# Changes to a nanobody against a RelE/ParE family toxin

The target was a type II toxin-antitoxin system RelE/ParE family toxin from Flavobacteriales.

Target sequence: MRIIWSSKAETDLYNIIGYIHEYSPLNAKKVLKSILEFSETFANRPYKYQKEEFFNDESVRRAVTYSYRIVYKIYKEDIKILRVFNTRQQPNKI

Starting nanobody, numbered sequentially along the chain: EVQLVESGGRLVRTGGSLRLSCAASGFTSSIKQIGWFRQAPGKEREVVAAIYTLVGLTTHASFVKGRFTISRDNAKNTVYLQMNSLKPEDTAVYYCAASRSVADLRRDGYNYWGQGTQVTVSS

A model of the two together, with the target as the first chain:
């Protein structure tokens, strides 16, 4: 099962990492590595994490690592990363 | 458009070292990853190492385990692969590739490819 990233999730990730990099380049590397490694685990157990209730869709899940929430959708051959949020932001933000 | 040009491939003895270069030109501001891939005769192209241009995070394939190091000269838009303790199994065409995505290092996520440089490791 392949992990793919939506353009919105790519933008989310780039903005989060760029913000951190302005004052902690080392932490920016750690966070990027953590998010990418965590997202790769979704292919092993796609339904492991909670349903993202906002979408009302069993195939849309949410997973948390550090202070970040990753929202993804399960397809037949792929998992698509939809959004990456800082968990200090509103949980319903889409 | 992005153009990638590899150089530095040659014949070396087992245990030797070699440094490959990848010069990037064109609209490089959109590039989020630059990676090295290799393809041995009769085998599929495989990732060797990659670097994330925003923060300099590097990844290396397990089969190179401390022998190869990817690095980048930001001022020159050039990426290097330092290869130490070379083995006959490292004989391959080495490709530089670039991606506009921060996503995983799989080869189908790479948009731009160089022509390759041959590395041959003799016994």
């Amino acid at each position: 099962m392949r992990i793919i990233w939506s353009s919105k999730a790519e933008t989310d990730l780039y903005n989060i990492i760029g913000y951190i990099h302005e004052y902690s380049p080392l932490n920016a590397k750690k966070v990027l590595k953590s998010i990418l490694e965590f997202s790769e685990t979704f292919a092993n157990r796609p339904y492991k994490y909670q349903k993202e209730e906002f979408f009302n869709d069993e195939s849309v899940r949410r997973a948390v690592t550090y202070s970040y929430r990753i929202v993804y959708k399960i397809y037949k051959e792929d998992i698509k990363i939809l959004r990456v949020f800082n968990t200090r932001q509103q949980p319903n933000k889409i | 458009e992005v153009q990638l040009v590899e150089s530095g491939g040659r014949l070396v003895r087992t245990g030797g070292s070699l440094r490959l270069s990848c010069a990037a030109s064109g609209f490089t501001s959109s590039i989020k990853q630059i990676g090295w891939f290799r393809q041995a005769p009769g085998k599929e192209r495989e990732v060797v190492a990659a670097i994330y241009t925003l923060v300099g995070l590097t990844t290396h394939a397990s089969f190179v385990k401390g022998r190869f190091t990817i690095s980048r000269d930001n001022a020159k838009n050039t990426v290097y692969l330092q290869m130490n303790s070379l083995k006959p199994e490292d004989t391959a065409v080495y490709y530089c590739a670039a991606s506009r995505s921060v996503a995983d290092l799989r080869r189908d996520g790479y948009n731009y490819w160089g022509q390759g440089t041959q590395v041959t490791v003799s016994s």

All structures and outcomes described here were computed predictions, unverified by measurement.

## Trial 1: Ala103His

Ala103, in the binder's CDR3 loop, rested against target Trp5. With histidine there, computed binding was essentially unchanged, and the starting sequence remained the working design. His103 touched target Ile4 and Trp5 and hydrogen-bonded to the Trp5 backbone, while binder Val55 and Val102 gained packing. The added contacts did not explain the neutral result.

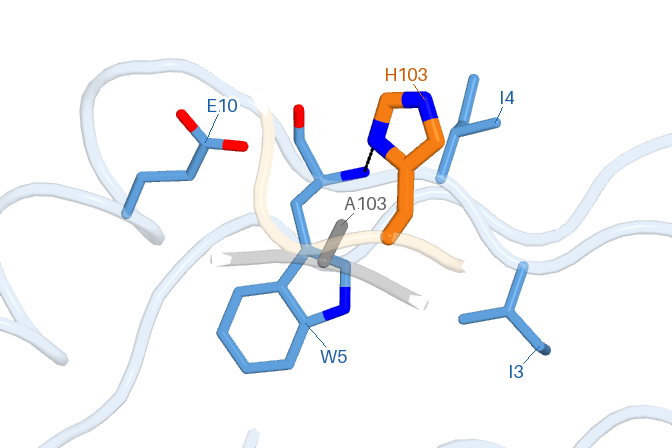
Ala103His, with the old side chain in gray, the new one in orange, and target Ile3, Ile4, Trp5 and Glu10 in blue. Each close-up shows one of several predicted models, with close polar atoms joined by dashes; only those that persist from model to model count as bonds in the text.

## Trial 2: Ser101Asp + Asp104Tyr + Asp108Phe

In CDR3, Ser101 hydrogen-bonded to target Glu10, whereas Asp104 and Asp108 had no lasting contact with the toxin. The variant ranked worse and was dropped. It could not be placed reliably on the target. Asp101 may have repelled the like-charged Glu10, but its effect was inseparable from those of the new aromatics.

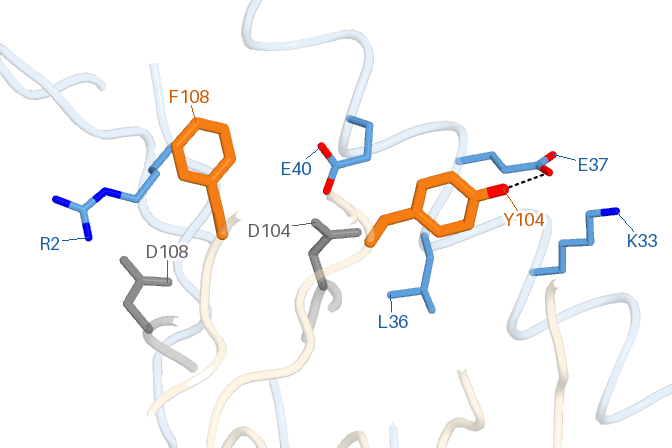
Asp104Tyr and Asp108Phe, with target Arg2, Lys33, Leu36, Glu37 and Glu40.

## Trial 3: Tyr52Leu + Val55Ser + Gly56Asp

In the binder's CDR2 loop, Tyr52 lay against target Leu32 and Leu36, Val55 met target His21 and Lys29, and Gly56 grazed that lysine. Replacing all three brought a large predicted loss. No dependable binding geometry emerged. Serine and aspartate may have been too polar for this largely hydrophobic helical surface.

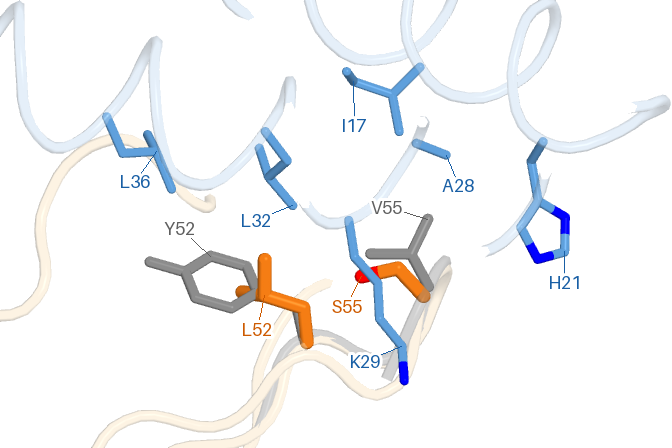
Val55Ser and Tyr52Leu overlaid on the working design's pose, with target Ile17, His21, Lys29, Leu32 and Leu36.

## Trial 4: Lys32Phe + Gly56Tyr + Val102Lys

Binder Lys32, in CDR1, leaned on target Tyr14, and Gly56 brushed target Lys29. Binder Val102 touched target Leu13 and bonded through its backbone to Glu10. Computed binding went down, and the variant's position was uncertain. Putting a charged lysine beside the nonpolar Leu13 was one possible cost.

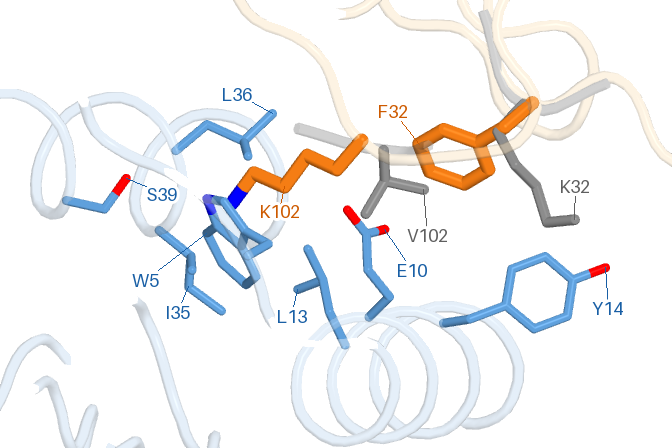
Val102Lys and Lys32Phe overlaid on the working design's pose, with target Trp5, Glu10, Leu13 and Tyr14.

## Trial 5: Leu57Gln + Ser101Lys + Asp108Glu

Leu57 of CDR2 contacted target Leu32 and Lys33, Ser101 bonded to target Glu10, and binder Asp108 had no regular partner. The modelled interface deteriorated, leaving no trustworthy contacts to inspect. Glutamine may have weakened the nonpolar packing, and any attraction between Lys101 and Glu10 was evidently insufficient to compensate.

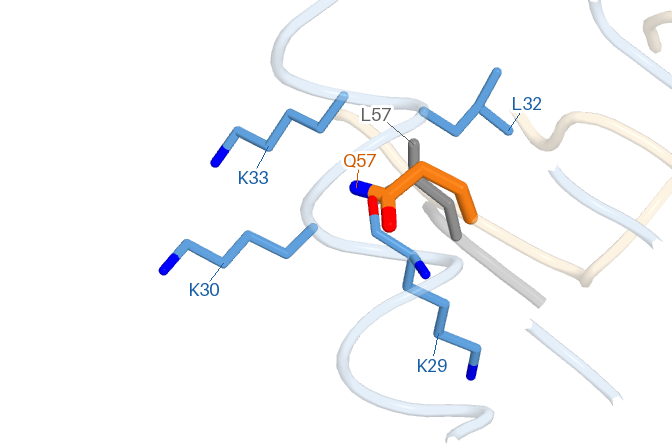
Leu57Gln, with target Lys29, Lys30, Leu32 and Lys33.

## Trial 6: Tyr52Gly + Gly56Ile + Asp104Gln

Binder Tyr52 covered target Leu32 and Leu36, Gly56 skimmed target Lys29, and Asp104 made no persistent contact. This combination ranked far worse and had no well-defined placement. Removing the whole side chain at position 52 probably left the two leucines uncovered, although the other changes could have contributed.

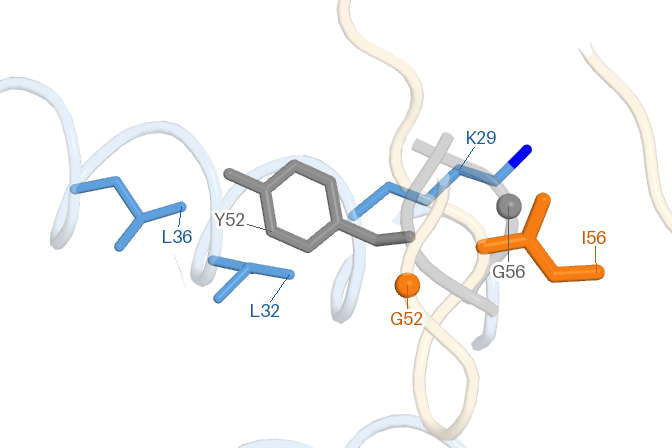
Tyr52Gly and Gly56Ile, with target Lys29, Leu32 and Leu36.

## Trial 7: Tyr52Arg

The same binder tyrosine, lying on target Leu32 and Leu36, was changed alone to arginine. Computed binding went up sharply, and the variant became the working design.

Arg52 kept only the Leu32 contact, but binder Leu54, Val55 and Val102 gained packing against target His21, Ala28 and Leu32, respectively. Arginine's flexible hydrocarbon stem may have stood in for the ring while letting both loops settle more closely. No salt bridge appeared to account for the gain.

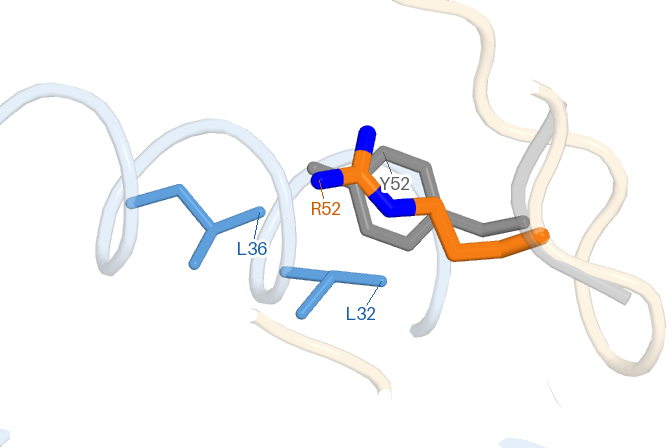
Tyr52Arg, with target Leu32 and Leu36.

## Trial 8: Val102Leu

Binder Val102 now sat against target Leu13 and Leu32, its backbone still bonded to Glu10. Lengthening it to leucine gave a predicted loss, so valine stayed.

Leu102 kept the backbone bond but lay against target Trp5 and Glu10 in a shifted pose. Binder Lys32 formed a salt bridge with Glu10, and Arg52 moved from target Leu32 to Leu36. Binder Leu54 and Val55 lost target His21 and Ala28, respectively, suggesting that looser CDR2 packing outweighed the new interactions.

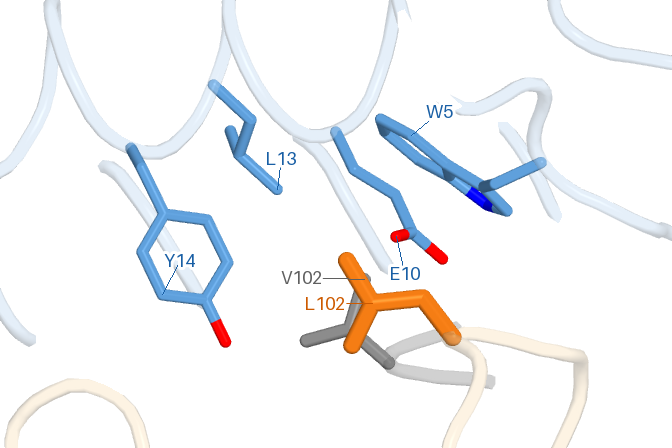
Val102Leu, with the earlier binder overlaid on the new pose beside target Trp5, Glu10, Leu13 and Tyr14.

## Trial 9: Val55Leu

Binder Val55 touched Ala28 and Lys29 on a target helix. With leucine in its place, the modelled interface deteriorated severely. The binder had no reliable placement, so contacts could not explain the result. The longer side chain may have fitted poorly with the loops as they were then arranged.

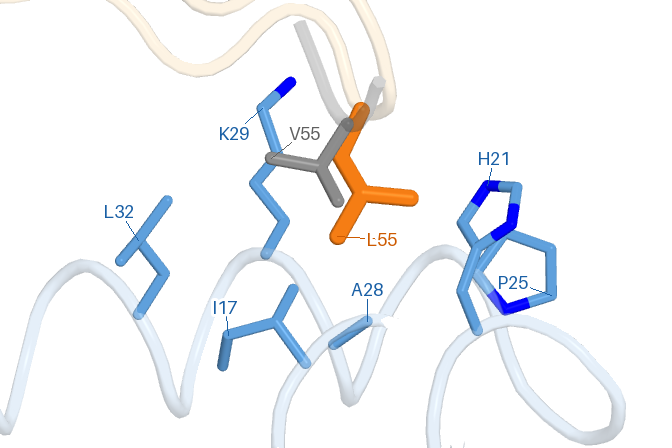
Val55Leu overlaid on the working design's pose, with target Ile17, His21, Ala28, Lys29 and Leu32.

## Trial 10: Ala103Tyr

Binder Ala103 contacted target Trp5 and made a backbone hydrogen bond to Glu10. Tyrosine caused a large predicted loss and left the binding geometry unresolved. Histidine had been tolerated in the starting design, so the difficulty may have been the longer ring or a different fit after Tyr52Arg.

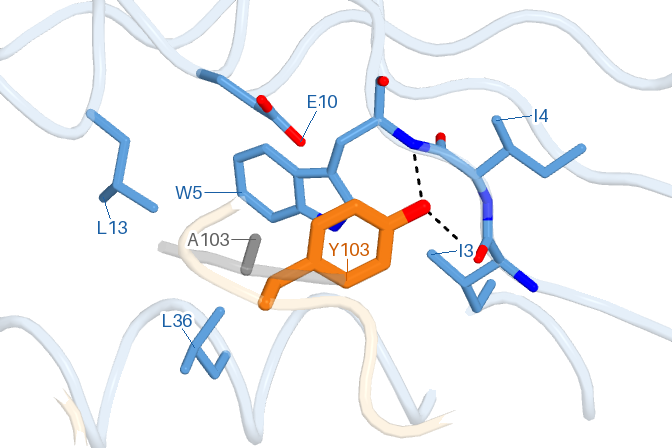
Ala103Tyr, with target Ile3, Ile4, Trp5, Glu10, Leu13 and Leu36.

## Trial 11: Val55Leu + Val102Leu + Gly109Ser

Binder Val55 met target Ala28 and Lys29, while Val102 touched target Leu13 and Leu32 and bonded to Glu10. Gly109, in CDR3, had no stable contact. Together the changes ranked better, and all three joined Arg52 in the working design.

The pose shifted, and Leu55 spanned target Ile17, His21, Ala28, Lys29 and Leu32. Leu102 lay against target Trp5 and Glu10, kept the Glu10 bond and added a backbone-to-backbone hydrogen bond with Trp5. Ser109 only grazed target Arg2 and Ile3. Binder Lys32 and Arg52 formed salt bridges with target Glu10 and Glu40, respectively, and Arg52 traded target Leu32 for Leu36. Binder Leu54 lost target His21, and Ser101 lost its bond to Glu10.

Each leucine had been unfavorable alone, so their effects depended on context. Leu102 plausibly encouraged a shift that loosened CDR2, opening a space that Leu55 could fill. The contribution of Ser109 was not isolated.

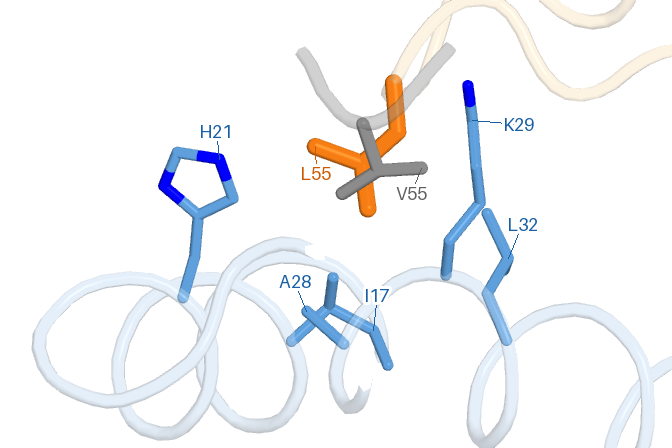
Val55Leu, with target Ile17, His21, Ala28, Lys29 and Leu32.

## Trial 12: Leu54Trp

Leu54 of CDR2 nestled among target Leu13, Tyr14, Ile17 and Leu32. Computed binding went down steeply with tryptophan, and leucine was retained. Trp54 reached the same residues, but neighboring Leu55 lost target Ile17 and Lys29. The bulky ring probably held the loop away from the helices.

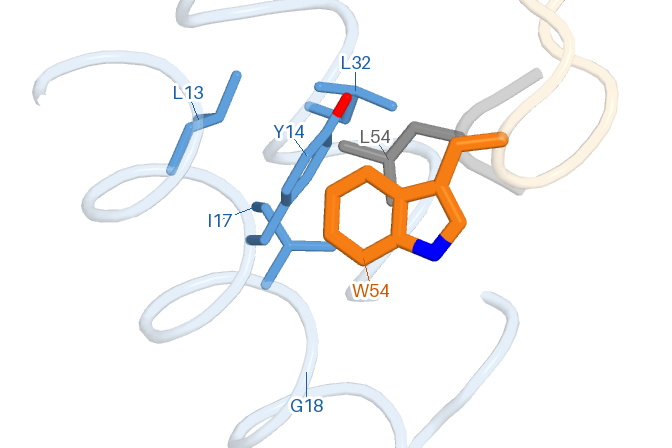
Leu54Trp, with target Leu13, Tyr14, Ile17, Gly18 and Leu32.

## Trial 13: Leu54Gly + Ser101Ile + Leu102Glu

Binder Leu54 filled that hydrophobic patch, Ser101 lightly touched target Ile4, Trp5 and Glu10, and Leu102 packed and hydrogen-bonded with the last two. The result was a large predicted loss, with no credible pose. Glycine likely left the patch empty, while Glu102 may have been repelled by target Glu10.

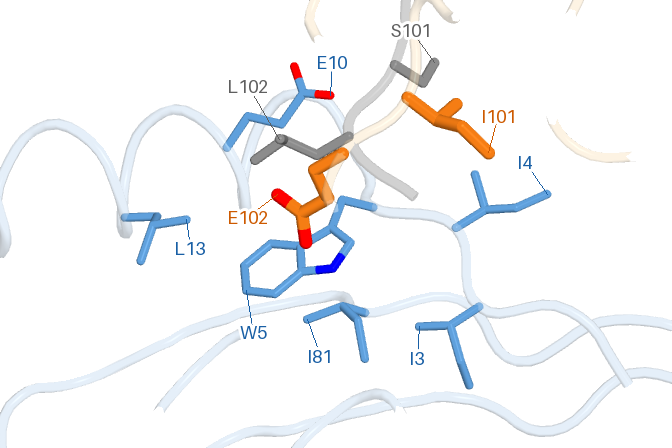
Leu102Glu and Ser101Ile overlaid on the working design's pose, with target Ile4, Trp5, Glu10 and Leu13.

## Trial 14: Leu102Tyr

Binder Leu102 engaged target Trp5 and Glu10 through both packing and backbone bonds. The tyrosine variant ranked far worse and could not be positioned with confidence. A large, rigid ring may have kept the backbone from approaching closely enough to form those bonds.

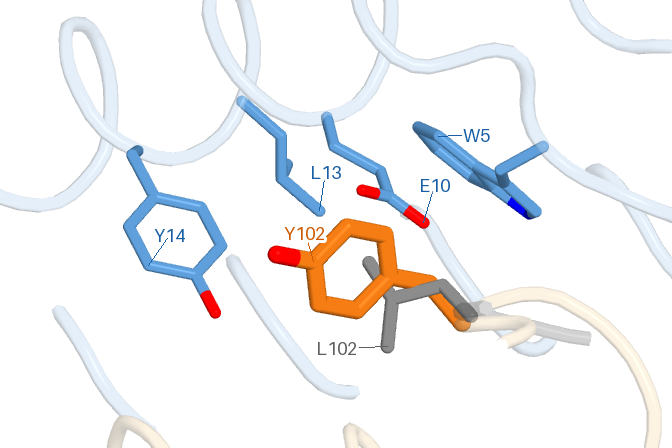
Leu102Tyr overlaid on the working design's pose, with target Trp5, Glu10, Leu13 and Tyr14.

## Trial 15: Leu54Ser + Arg106His + Ser109Ala

Binder Leu54 occupied the patch around target Ile17. In CDR3, Arg106 lay along target Arg2 and bonded to the Met1 backbone, while Ser109 brushed target Arg2 and Ile3. The modelled interface deteriorated, and the changes were discarded.

His106 packed and hydrogen-bonded with Arg2, but Ser54 and Ala109 made no sustained contact. As the binder shifted, Ser101 regained target Glu10 and Leu102 reached target Leu13 and Leu32. Both salt bridges disappeared, as did the contact of Arg52 with target Leu36. These losses and the vacated patch probably outweighed the additions.

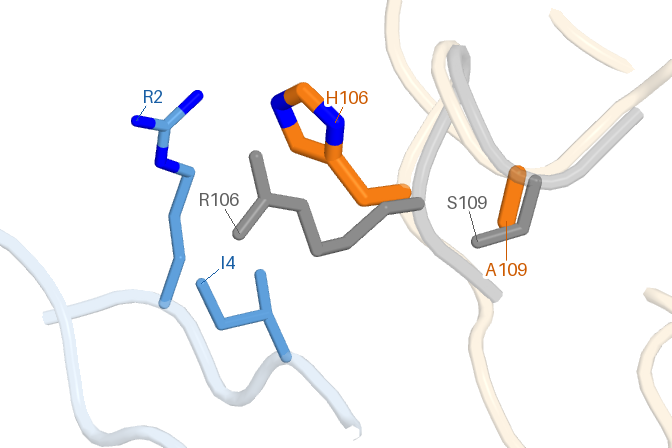
Arg106His and Ser109Ala, with the earlier binder overlaid on the new pose beside target Arg2 and Ile4.

## Trial 16: Arg100Leu + Leu102Phe + Arg106Leu

In CDR3, Arg100 scarcely reached target Glu10, Leu102 held target Trp5 and Glu10, and Arg106 engaged target Met1 and Arg2. Computed binding went down greatly, and no clear pose was found. Phe102 may have crowded its site, as suspected for tyrosine, and Leu106 offered no side-chain hydrogen-bond donor.

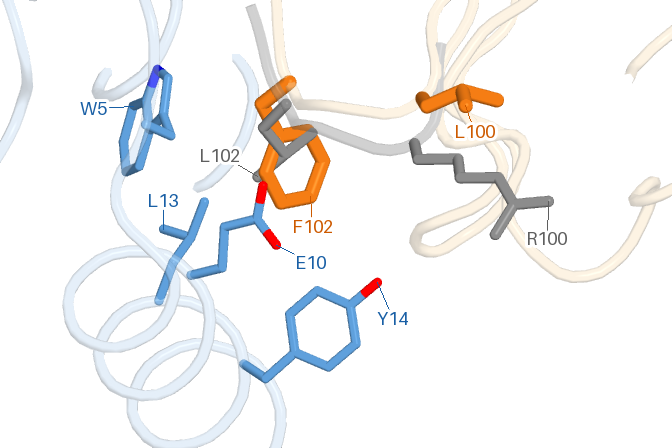
Leu102Phe and Arg100Leu, with target Trp5, Glu10, Leu13 and Tyr14.

## Trial 17: Leu54Phe + Leu102Val + Ala103Gly

Binder Leu54 contacted target Leu13, Tyr14, Ile17 and Leu32, Leu102 met target Trp5 and Glu10, and Ala103 now touched target Ile4. The variant ranked far worse, with its placement in doubt. It put a ring at position 54 and restored the Leu55 and Val102 pairing of trial 9. Either could have been responsible, as could the flexibility of Gly103.

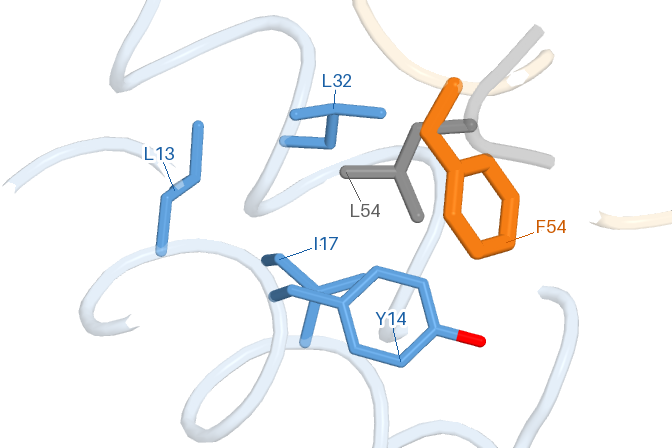
Leu54Phe, with target Leu13, Tyr14, Ile17 and Leu32.

## Tyr52Arg + Val55Leu + Val102Leu + Gly109Ser

The working design from trial 11 was the best overall. It ranked far better than the starting nanobody, and its interface was predicted with confidence.

Final sequence: EVQLVESGGRLVRTGGSLRLSCAASGFTSSIKQIGWFRQAPGKEREVVAAIRTLLGLTTHASFVKGRFTISRDNAKNTVYLQMNSLKPEDTAVYYCAASRSLADLRRDSYNYWGQGTQVTVSS

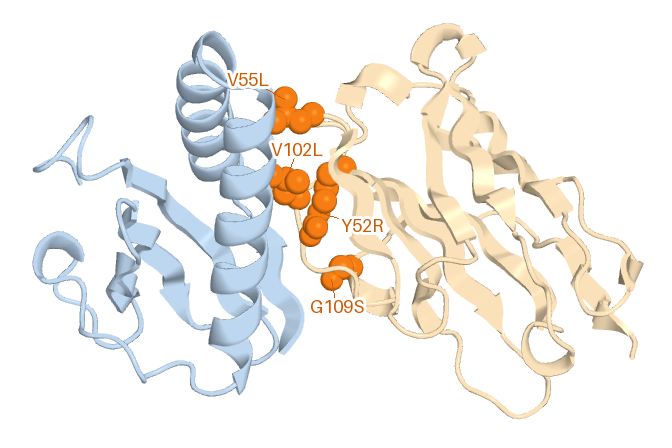
The whole final complex, with the target in pale blue, the binder in pale orange and the side chains that differ from the start as orange spheres.

Against the target's helices, the predictions favored medium-sized aliphatic side chains in CDR2. Binder Leu54, Leu55 and Leu57 surrounded target Leu32 and together covered the surface from Leu13 and Tyr14 to Lys29 and Lys33. Long, positively charged residues suited the borders, with binder Lys32 paired to target Glu10 and Arg52 to target Glu40. Tyr52Arg was the only change that gave a predicted gain by itself.

Along the target's N-terminal strand, the predictions favored backbone pairing with CDR3. Binder Leu102 paired with target Trp5, and Asp104 with target Ile3, while the small Ala103 rested on target Ile4. Binder Arg106 and the Asp108 backbone added hydrogen bonds to target Met1 and Arg2, respectively.

The predictions disfavored tryptophan at binder position 54 and tyrosine at 102 or 103. Less certainly, because the evidence came from combined changes, they also disfavored tiny or polar replacements at 54, 55 and 57 and charges at 101 or 102. Leucines at 55 and 102 were favored only together, in a design that also carried Ser109.